# Fitting a nanobody to the strands and helices of FeoA

A histidine, able both to pack and to hydrogen-bond, projects from a strand of the target, the iron transporter FeoA from Synergistota. The site around it includes neighbouring strands, a loop and helical segments.

Target sequence: MNLVEMKSGDRAVIKMLPEGEAAQRLEALGLRSGKEIEKISCMPFGGPVTVMLEGRHFAVSHSIAEHIEIEKADSL

Starting nanobody: EVQLVESGGGLVQPGGSLRLSCAASGFTFRYTVDSWVRQAPGKGLEWVAVIDSETGFIDYVDSVKGRFTISRDNAKKSLYLQMNSLRAEDTAVYYCARLDVSTRGGKTTYSFVRGQGTLVTVSS

Modelled complex:
């Protein structure tokens, strides 16, 4: 499943990020595969998704978030 | 409670430039996610740009990349959208939108607000 499909408050582990400059910038800031995140919210109208990682908040563009593969933490 | 007021819209020729401003009033949290969204006549809302106040992350919808620049002035508590090389398809009502995020006592709360909008018309 992808980051957009998570419900607010869900926890998940990032499995894979897409190719591209914006995704590379997020990876450099610490948002990368293997990290556990909590979904905070999604701004409406295709707006960015906000997650929490290690006490920091990240806004992720909707177009990037829909290509971030995650595994929900409560599934295993 | 936060209120957002957009300004700077108007009539501009194709290829021209315009700078939109968004002023925030009321209480604001340290962390915000700021965006510009737009609605063309008879169409749905489209997200345009985002800036994350904590990480400095910025991104745009593909149709405006290289032409629009989102920025934030913390001293003036203002959000901006610099629009260059404007095209007829950029004609829309532009809204600023803000997600204020606060963590208190281990609890995360958030509020979402949007302004009333400012009209941009790109026409000869």

All structures and outcomes here are predictions, and experiments might disagree. Numbering runs sequentially along each chain, without an antibody scheme. Each candidate makes replacements in the template, the best nanobody so far.

## CDR2 and the contacts around target Met43

Problem: Thr55 in CDR2 rests against target Phe58. What follows from Thr55 to Phe?

Solution: The replacement is predicted to be very harmful, and no reliable binding pose emerges. The ring may be too large for this spot.

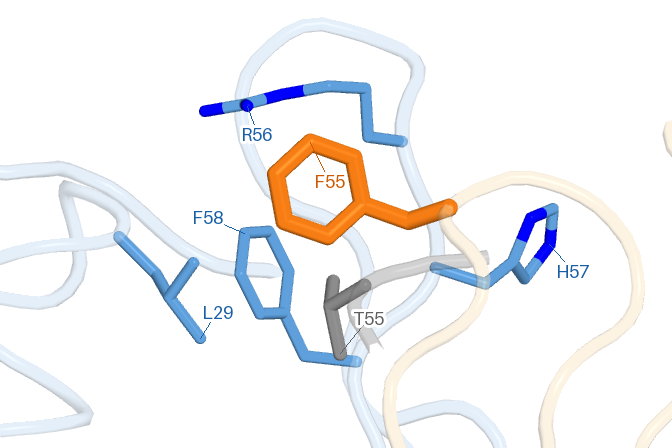
Thr55 to Phe near target Leu29 and Phe58, with the old side chain gray, the new one orange and target residues blue. Dashes in these pictures mark polar contacts in a single prediction; the description keeps to bonds found in a majority of the models.

Problem: Ser35 and Phe112 touch target Met43, Asp52 hydrogen-bonds to the backbone of target Ala59, and Phe57 covers target Ala22, Leu26 and Ala59. How do Ser35 to Gly, Asp52 to Asn, Phe57 to Met and Phe112 to Leu fare together?

Solution: The candidate underperforms in silico and cannot be placed with confidence. Losing two rings may weaken packing, but no single cause is isolated.

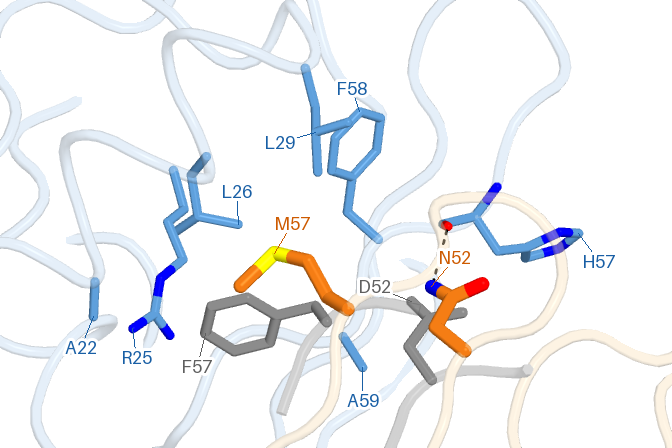
Phe57 to Met and Asp52 to Asn near target Ala22, Leu26 and Ala59.

Problem: Val33 in CDR1 meets target Ala59. What does Val33 to Leu do?

Solution: It is predicted to be damaging, leaving the pose uncertain. Leucine's extra reach may crowd the strand.

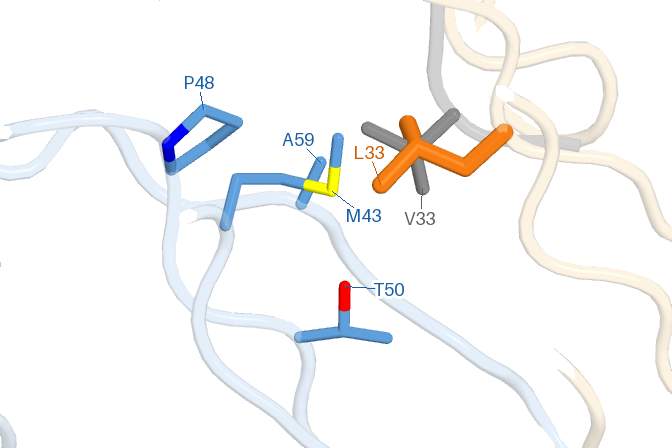
Val33 to Leu near target Met43 and Ala59.

Problem: Phe112 in CDR3 leans on target Met43. What about Phe112 to Gly?

Solution: This is predicted to be harmful, with no dependable pose. Glycine probably leaves the nonpolar methionine less covered and may loosen CDR3.

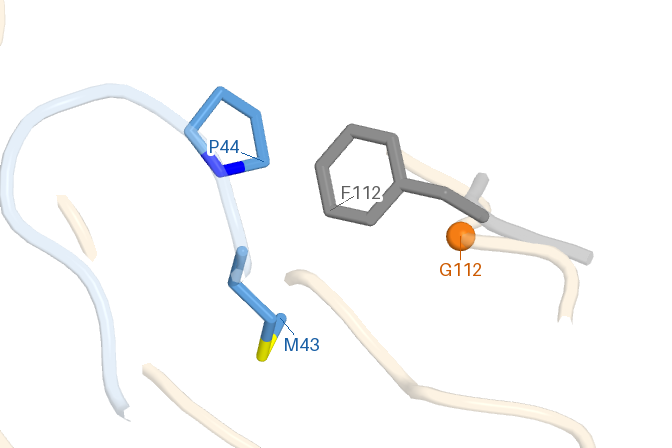
Phe112 to Gly, laid onto the template's pose, near target Met43 and Pro44.

Problem: Tyr31 touches target His57, Val33 meets target Ala59, Phe57 covers target Ala22, Leu26 and Ala59, and Ile58 grazes target Arg25. What comes of Tyr31 to Leu, Val33 to Glu, Phe57 to Leu and Ile58 to Trp?

Solution: The set underperforms in silico and yields no trustworthy complex. Burying a charge at position 33 is one possible cause among several.

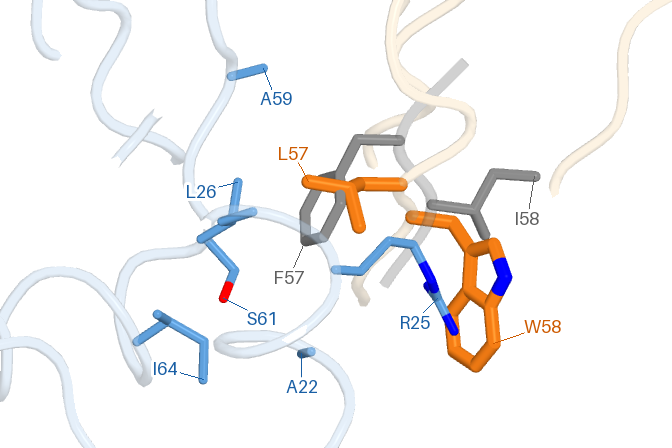
Phe57 to Leu and Ile58 to Trp near target Ala22, Arg25 and Leu26.

Problem: Ser35 in CDR1 sits against target Met43. How does Ser35 to Tyr fare?

Solution: It is predicted to be damaging, and the binding geometry is unresolved. There may be too little room for a ring.

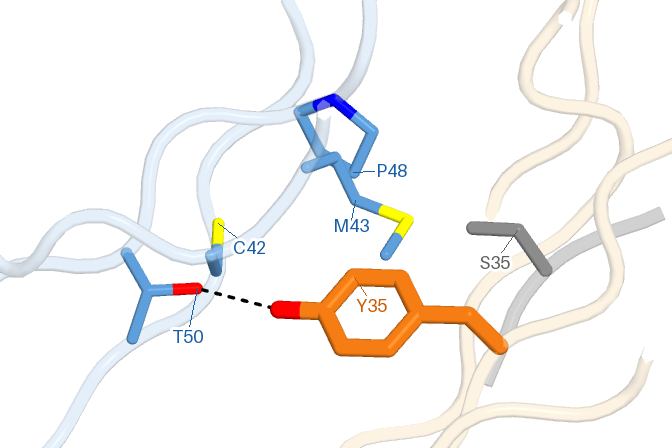
Ser35 to Tyr near target Met43 and Pro48.

## CDR3 on the strands, CDR2 on the helix

Problem: Thr108 in CDR3 only brushes target Ile40 and Met52. What does Thr108 to His change?

Solution: It is predicted to be helpful and enters the template. His108 packs against both residues and hydrogen-bonds to target Glu38, so its longer, polar side chain seems to suit this mixed surface. Elsewhere, Tyr31 gains a hydrogen bond to the backbone of target Ala59, while Ser35 leaves target Met43.

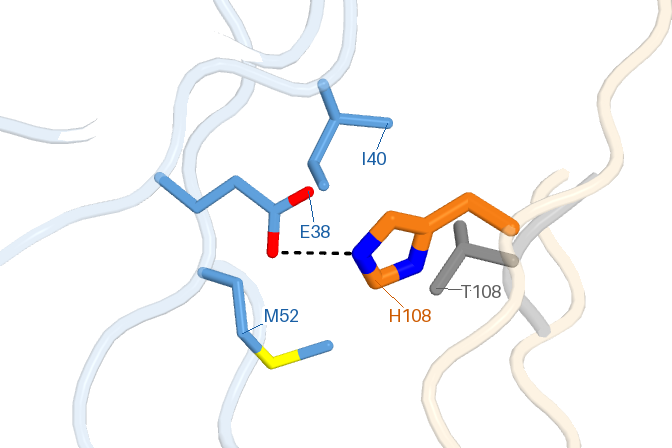
Thr108 to His near target Glu38, Ile40 and Met52.

Problem: Val33 and Leu99 touch target Met43, Val33 and Asp52 contact target Ala59, and Phe57 covers target Ala22 and Leu26. What follows from Val33 to Thr, Asp52 to Gly, Phe57 to Tyr and Leu99 to Phe?

Solution: The combination is predicted to be severely damaging, without a credible pose. Losing Asp52's hydrogen bond to the target backbone may contribute, though the effects cannot be separated.

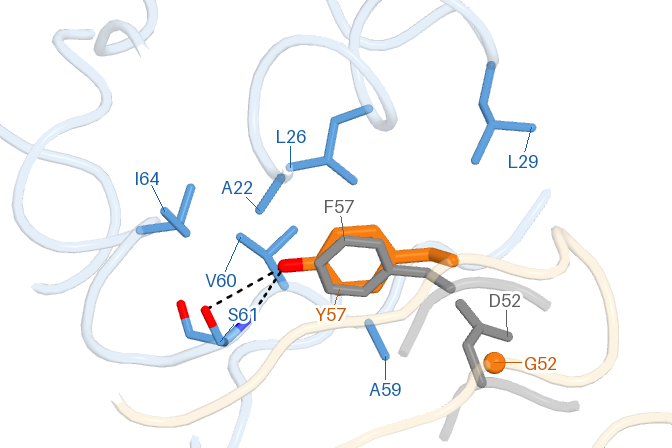
Phe57 to Tyr and Asp52 to Gly near target Ala22, Leu26 and Ala59.

Problem: Val101 in CDR3 contacts target His57. What about Val101 to Ile?

Solution: It is predicted to be tolerated, and the template stays unchanged. Ile101 contacts target Ile40 and Thr50 instead, while Phe112 loses target Pro44. Gains and losses may cancel.

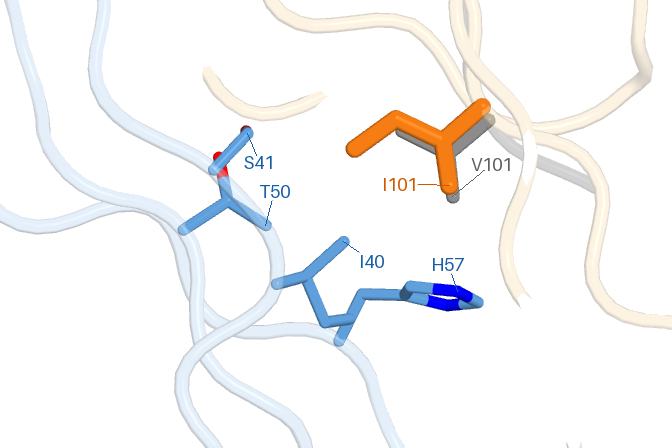
Val101 to Ile near target Ile40, Thr50 and His57.

Problem: Phe57 lies on target Ala22 and Leu26 in a helix. How does Phe57 to Asn fare?

Solution: It underperforms in silico. Asn57 hydrogen-bonds to target Arg25 and touches target Leu29, which apparently cannot replace the ring's broad nonpolar contact.

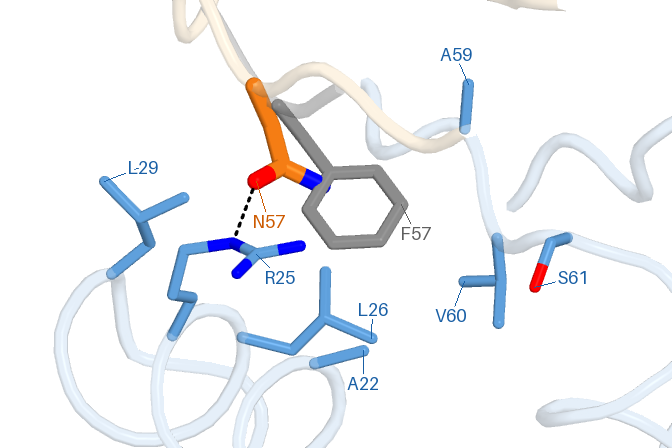
Phe57 to Asn near target Ala22, Arg25, Leu26 and Leu29.

Problem: Phe29 and Ser102 lack steady contacts, Val101 meets target His57, and Phe112 touches target Met43 and Pro44. What comes of Phe29 to Tyr, Val101 to Ile, Ser102 to Glu and Phe112 to Tyr?

Solution: This candidate outperforms the template in silico and replaces it. Ile101 reaches target Ile40 and Thr50 while keeping His57, Tyr112 preserves the old ring's contacts, and Tyr29 and Glu102 have no steady partners. Broader packing may help, but Ile101 alone was neutral, so the contacts do not fully explain the gain.

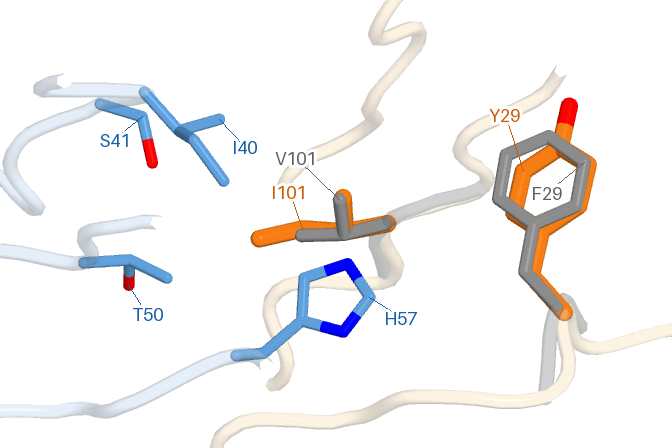
Val101 to Ile and Phe29 to Tyr, with target Ile40, Thr50 and His57.

## The surface around target Pro48 and His57

Problem: Val50 in CDR2 rests on target Pro48. What does Val50 to Ile do?

Solution: It is predicted to be advantageous and is carried forward. Ile50 keeps that contact and adds target Ser61. Framework Trp47 leaves target Ser61, packs against target Met43 and hydrogen-bonds to the backbone of target Pro44 and Phe45, while binder Leu45 loses target Phe45. The extra carbon may settle Trp47 against the loop.

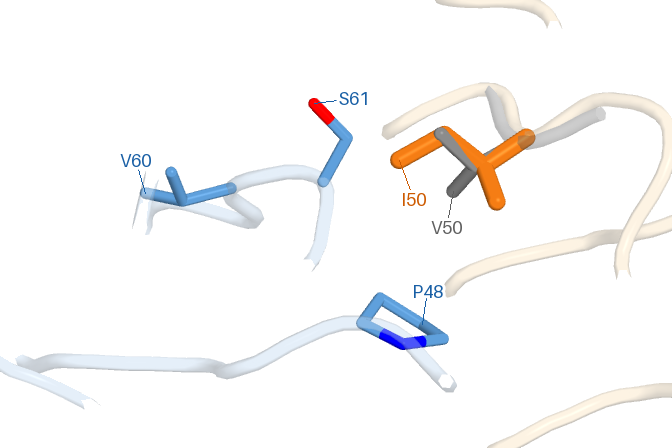
Val50 to Ile near target Pro48 and Ser61.

Problem: Tyr31 contacts target His57 and Ala59, Val33 meets target Ala59, Thr55 touches target Leu29 and Phe58, and Ile101 lies on target Ile40 and Thr50. How do Tyr31 to Phe, Val33 to Ala, Thr55 to Asn and Ile101 to Leu fare?

Solution: Together they are predicted to be very harmful. The pose shifts: Phe31 and Leu101 lose steady contact, Ala33 only skims the surface, and Asn55 retains just target Leu29. Trp47 loses its hydrogen bonds to the loop, and new contacts from binder Arg30 and Thr32 apparently fail to compensate. No one replacement can be blamed.

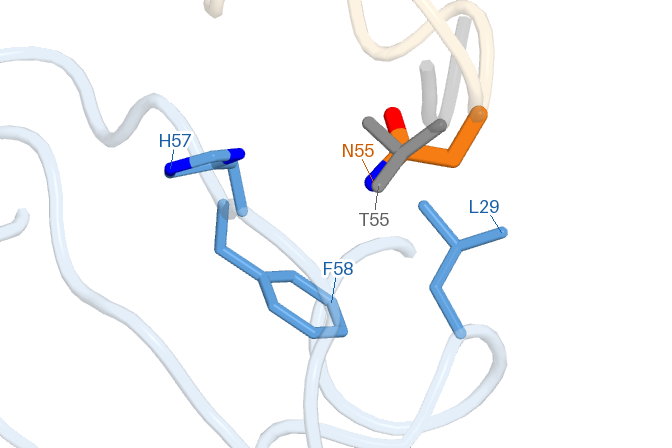
Thr55 to Asn near target Leu29, His57 and Phe58.

Problem: Glu54 and Thr103 hydrogen-bond to target His57, His108 bonds to target Glu38, and Thr55 touches target Leu29 and Phe58. What follows from Glu54 to Tyr, Thr55 to Met, Thr103 to Tyr and His108 to Ile?

Solution: The candidate greatly underperforms in silico, and its placement is uncertain. Disrupted hydrogen bonds and added bulk could both contribute.

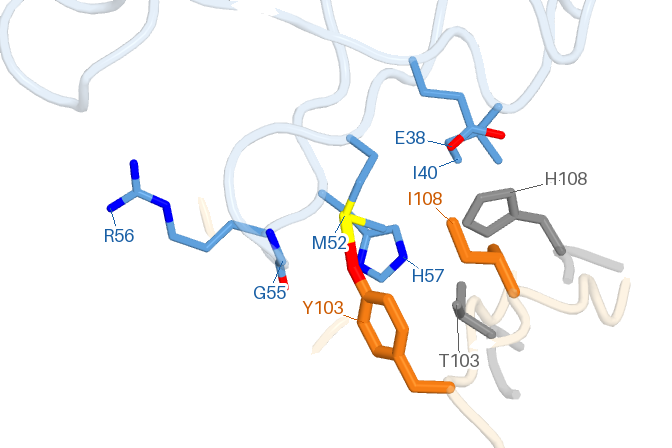
His108 to Ile and Thr103 to Tyr near target Glu38, Met52 and His57.

## The flanks at target Arg25 and Ser41

Problem: Phe57 now spans target Ala22, Arg25, Leu26 and Leu29. What about Phe57 to Asp?

Solution: It is predicted to be harmful. Asp57 still touches target Leu29, and both it and binder Asp59 form salt bridges with target Arg25. As with asparagine, polar pairing seems a poor trade for covering the helix.

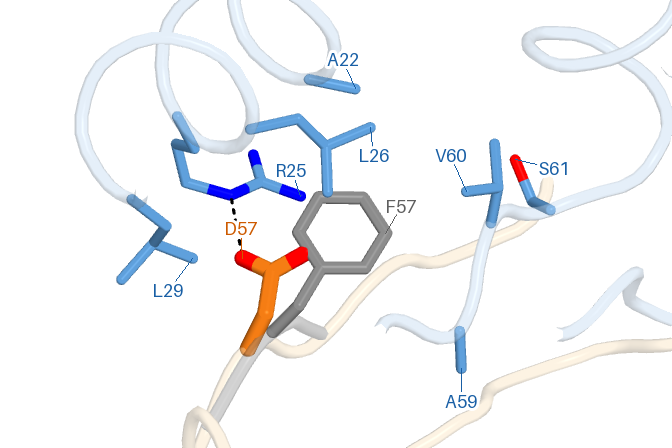
Phe57 to Asp near target Ala22, Arg25, Leu26 and Leu29.

Problem: Tyr110 in CDR3 touches target Ser41. What does Tyr110 to Gly do?

Solution: It is predicted to be harmless but is not carried forward. Gly110 has no steady contact, and His108 loses target Met52. These contacts probably contribute little.

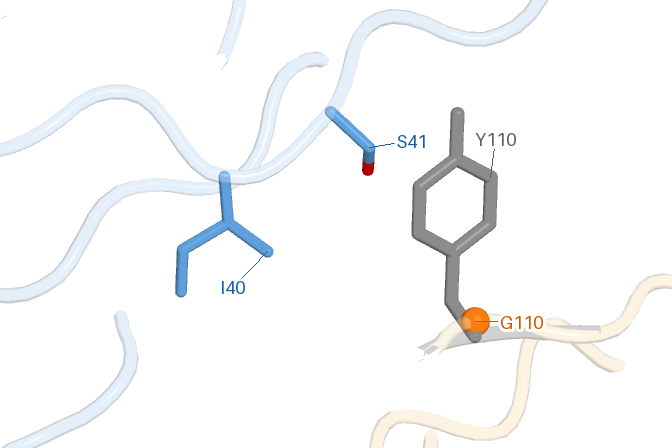
Tyr110 to Gly near target Ile40 and Ser41.

## The whole interface

The best design far outperforms the start in silico. It carries Phe29 to Tyr, Val50 to Ile, Val101 to Ile, Ser102 to Glu, Thr108 to His and Phe112 to Tyr.

Final nanobody: EVQLVESGGGLVQPGGSLRLSCAASGFTYRYTVDSWVRQAPGKGLEWVAIIDSETGFIDYVDSVKGRFTISRDNAKKSLYLQMNSLRAEDTAVYYCARLDIETRGGKHTYSYVRGQGTLVTVSS

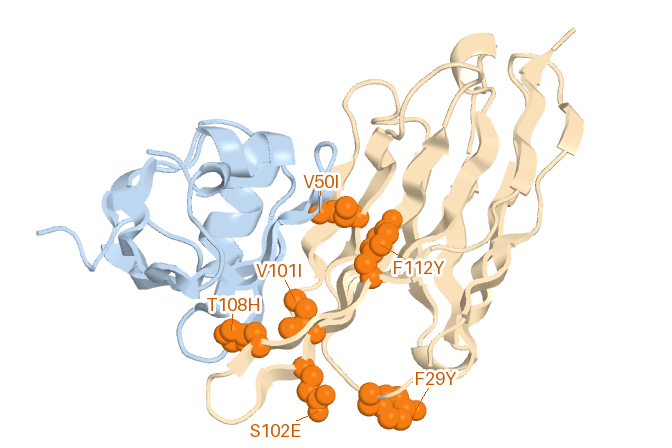
The final complex, with the target pale blue, the binder pale orange and side chains that differ from the start as orange spheres.

The predictions favor nonpolar cover from Phe57 on the target helix, Ile50 on target Pro48, and an aromatic ring at binder position 112 against target Met43. They also favor His108, which combines packing with a hydrogen bond to target Glu38. Tyr31, Asp52, Glu54 and Thr103 supply hydrogen bonds around target His57 and Ala59, and Trp47 holds the loop, although none was tested alone.

They disfavor the larger side chains tried at binder positions 33, 35 and 55, glycine at 112, and small polar residues at 57, even when these add a hydrogen bond or salt bridge.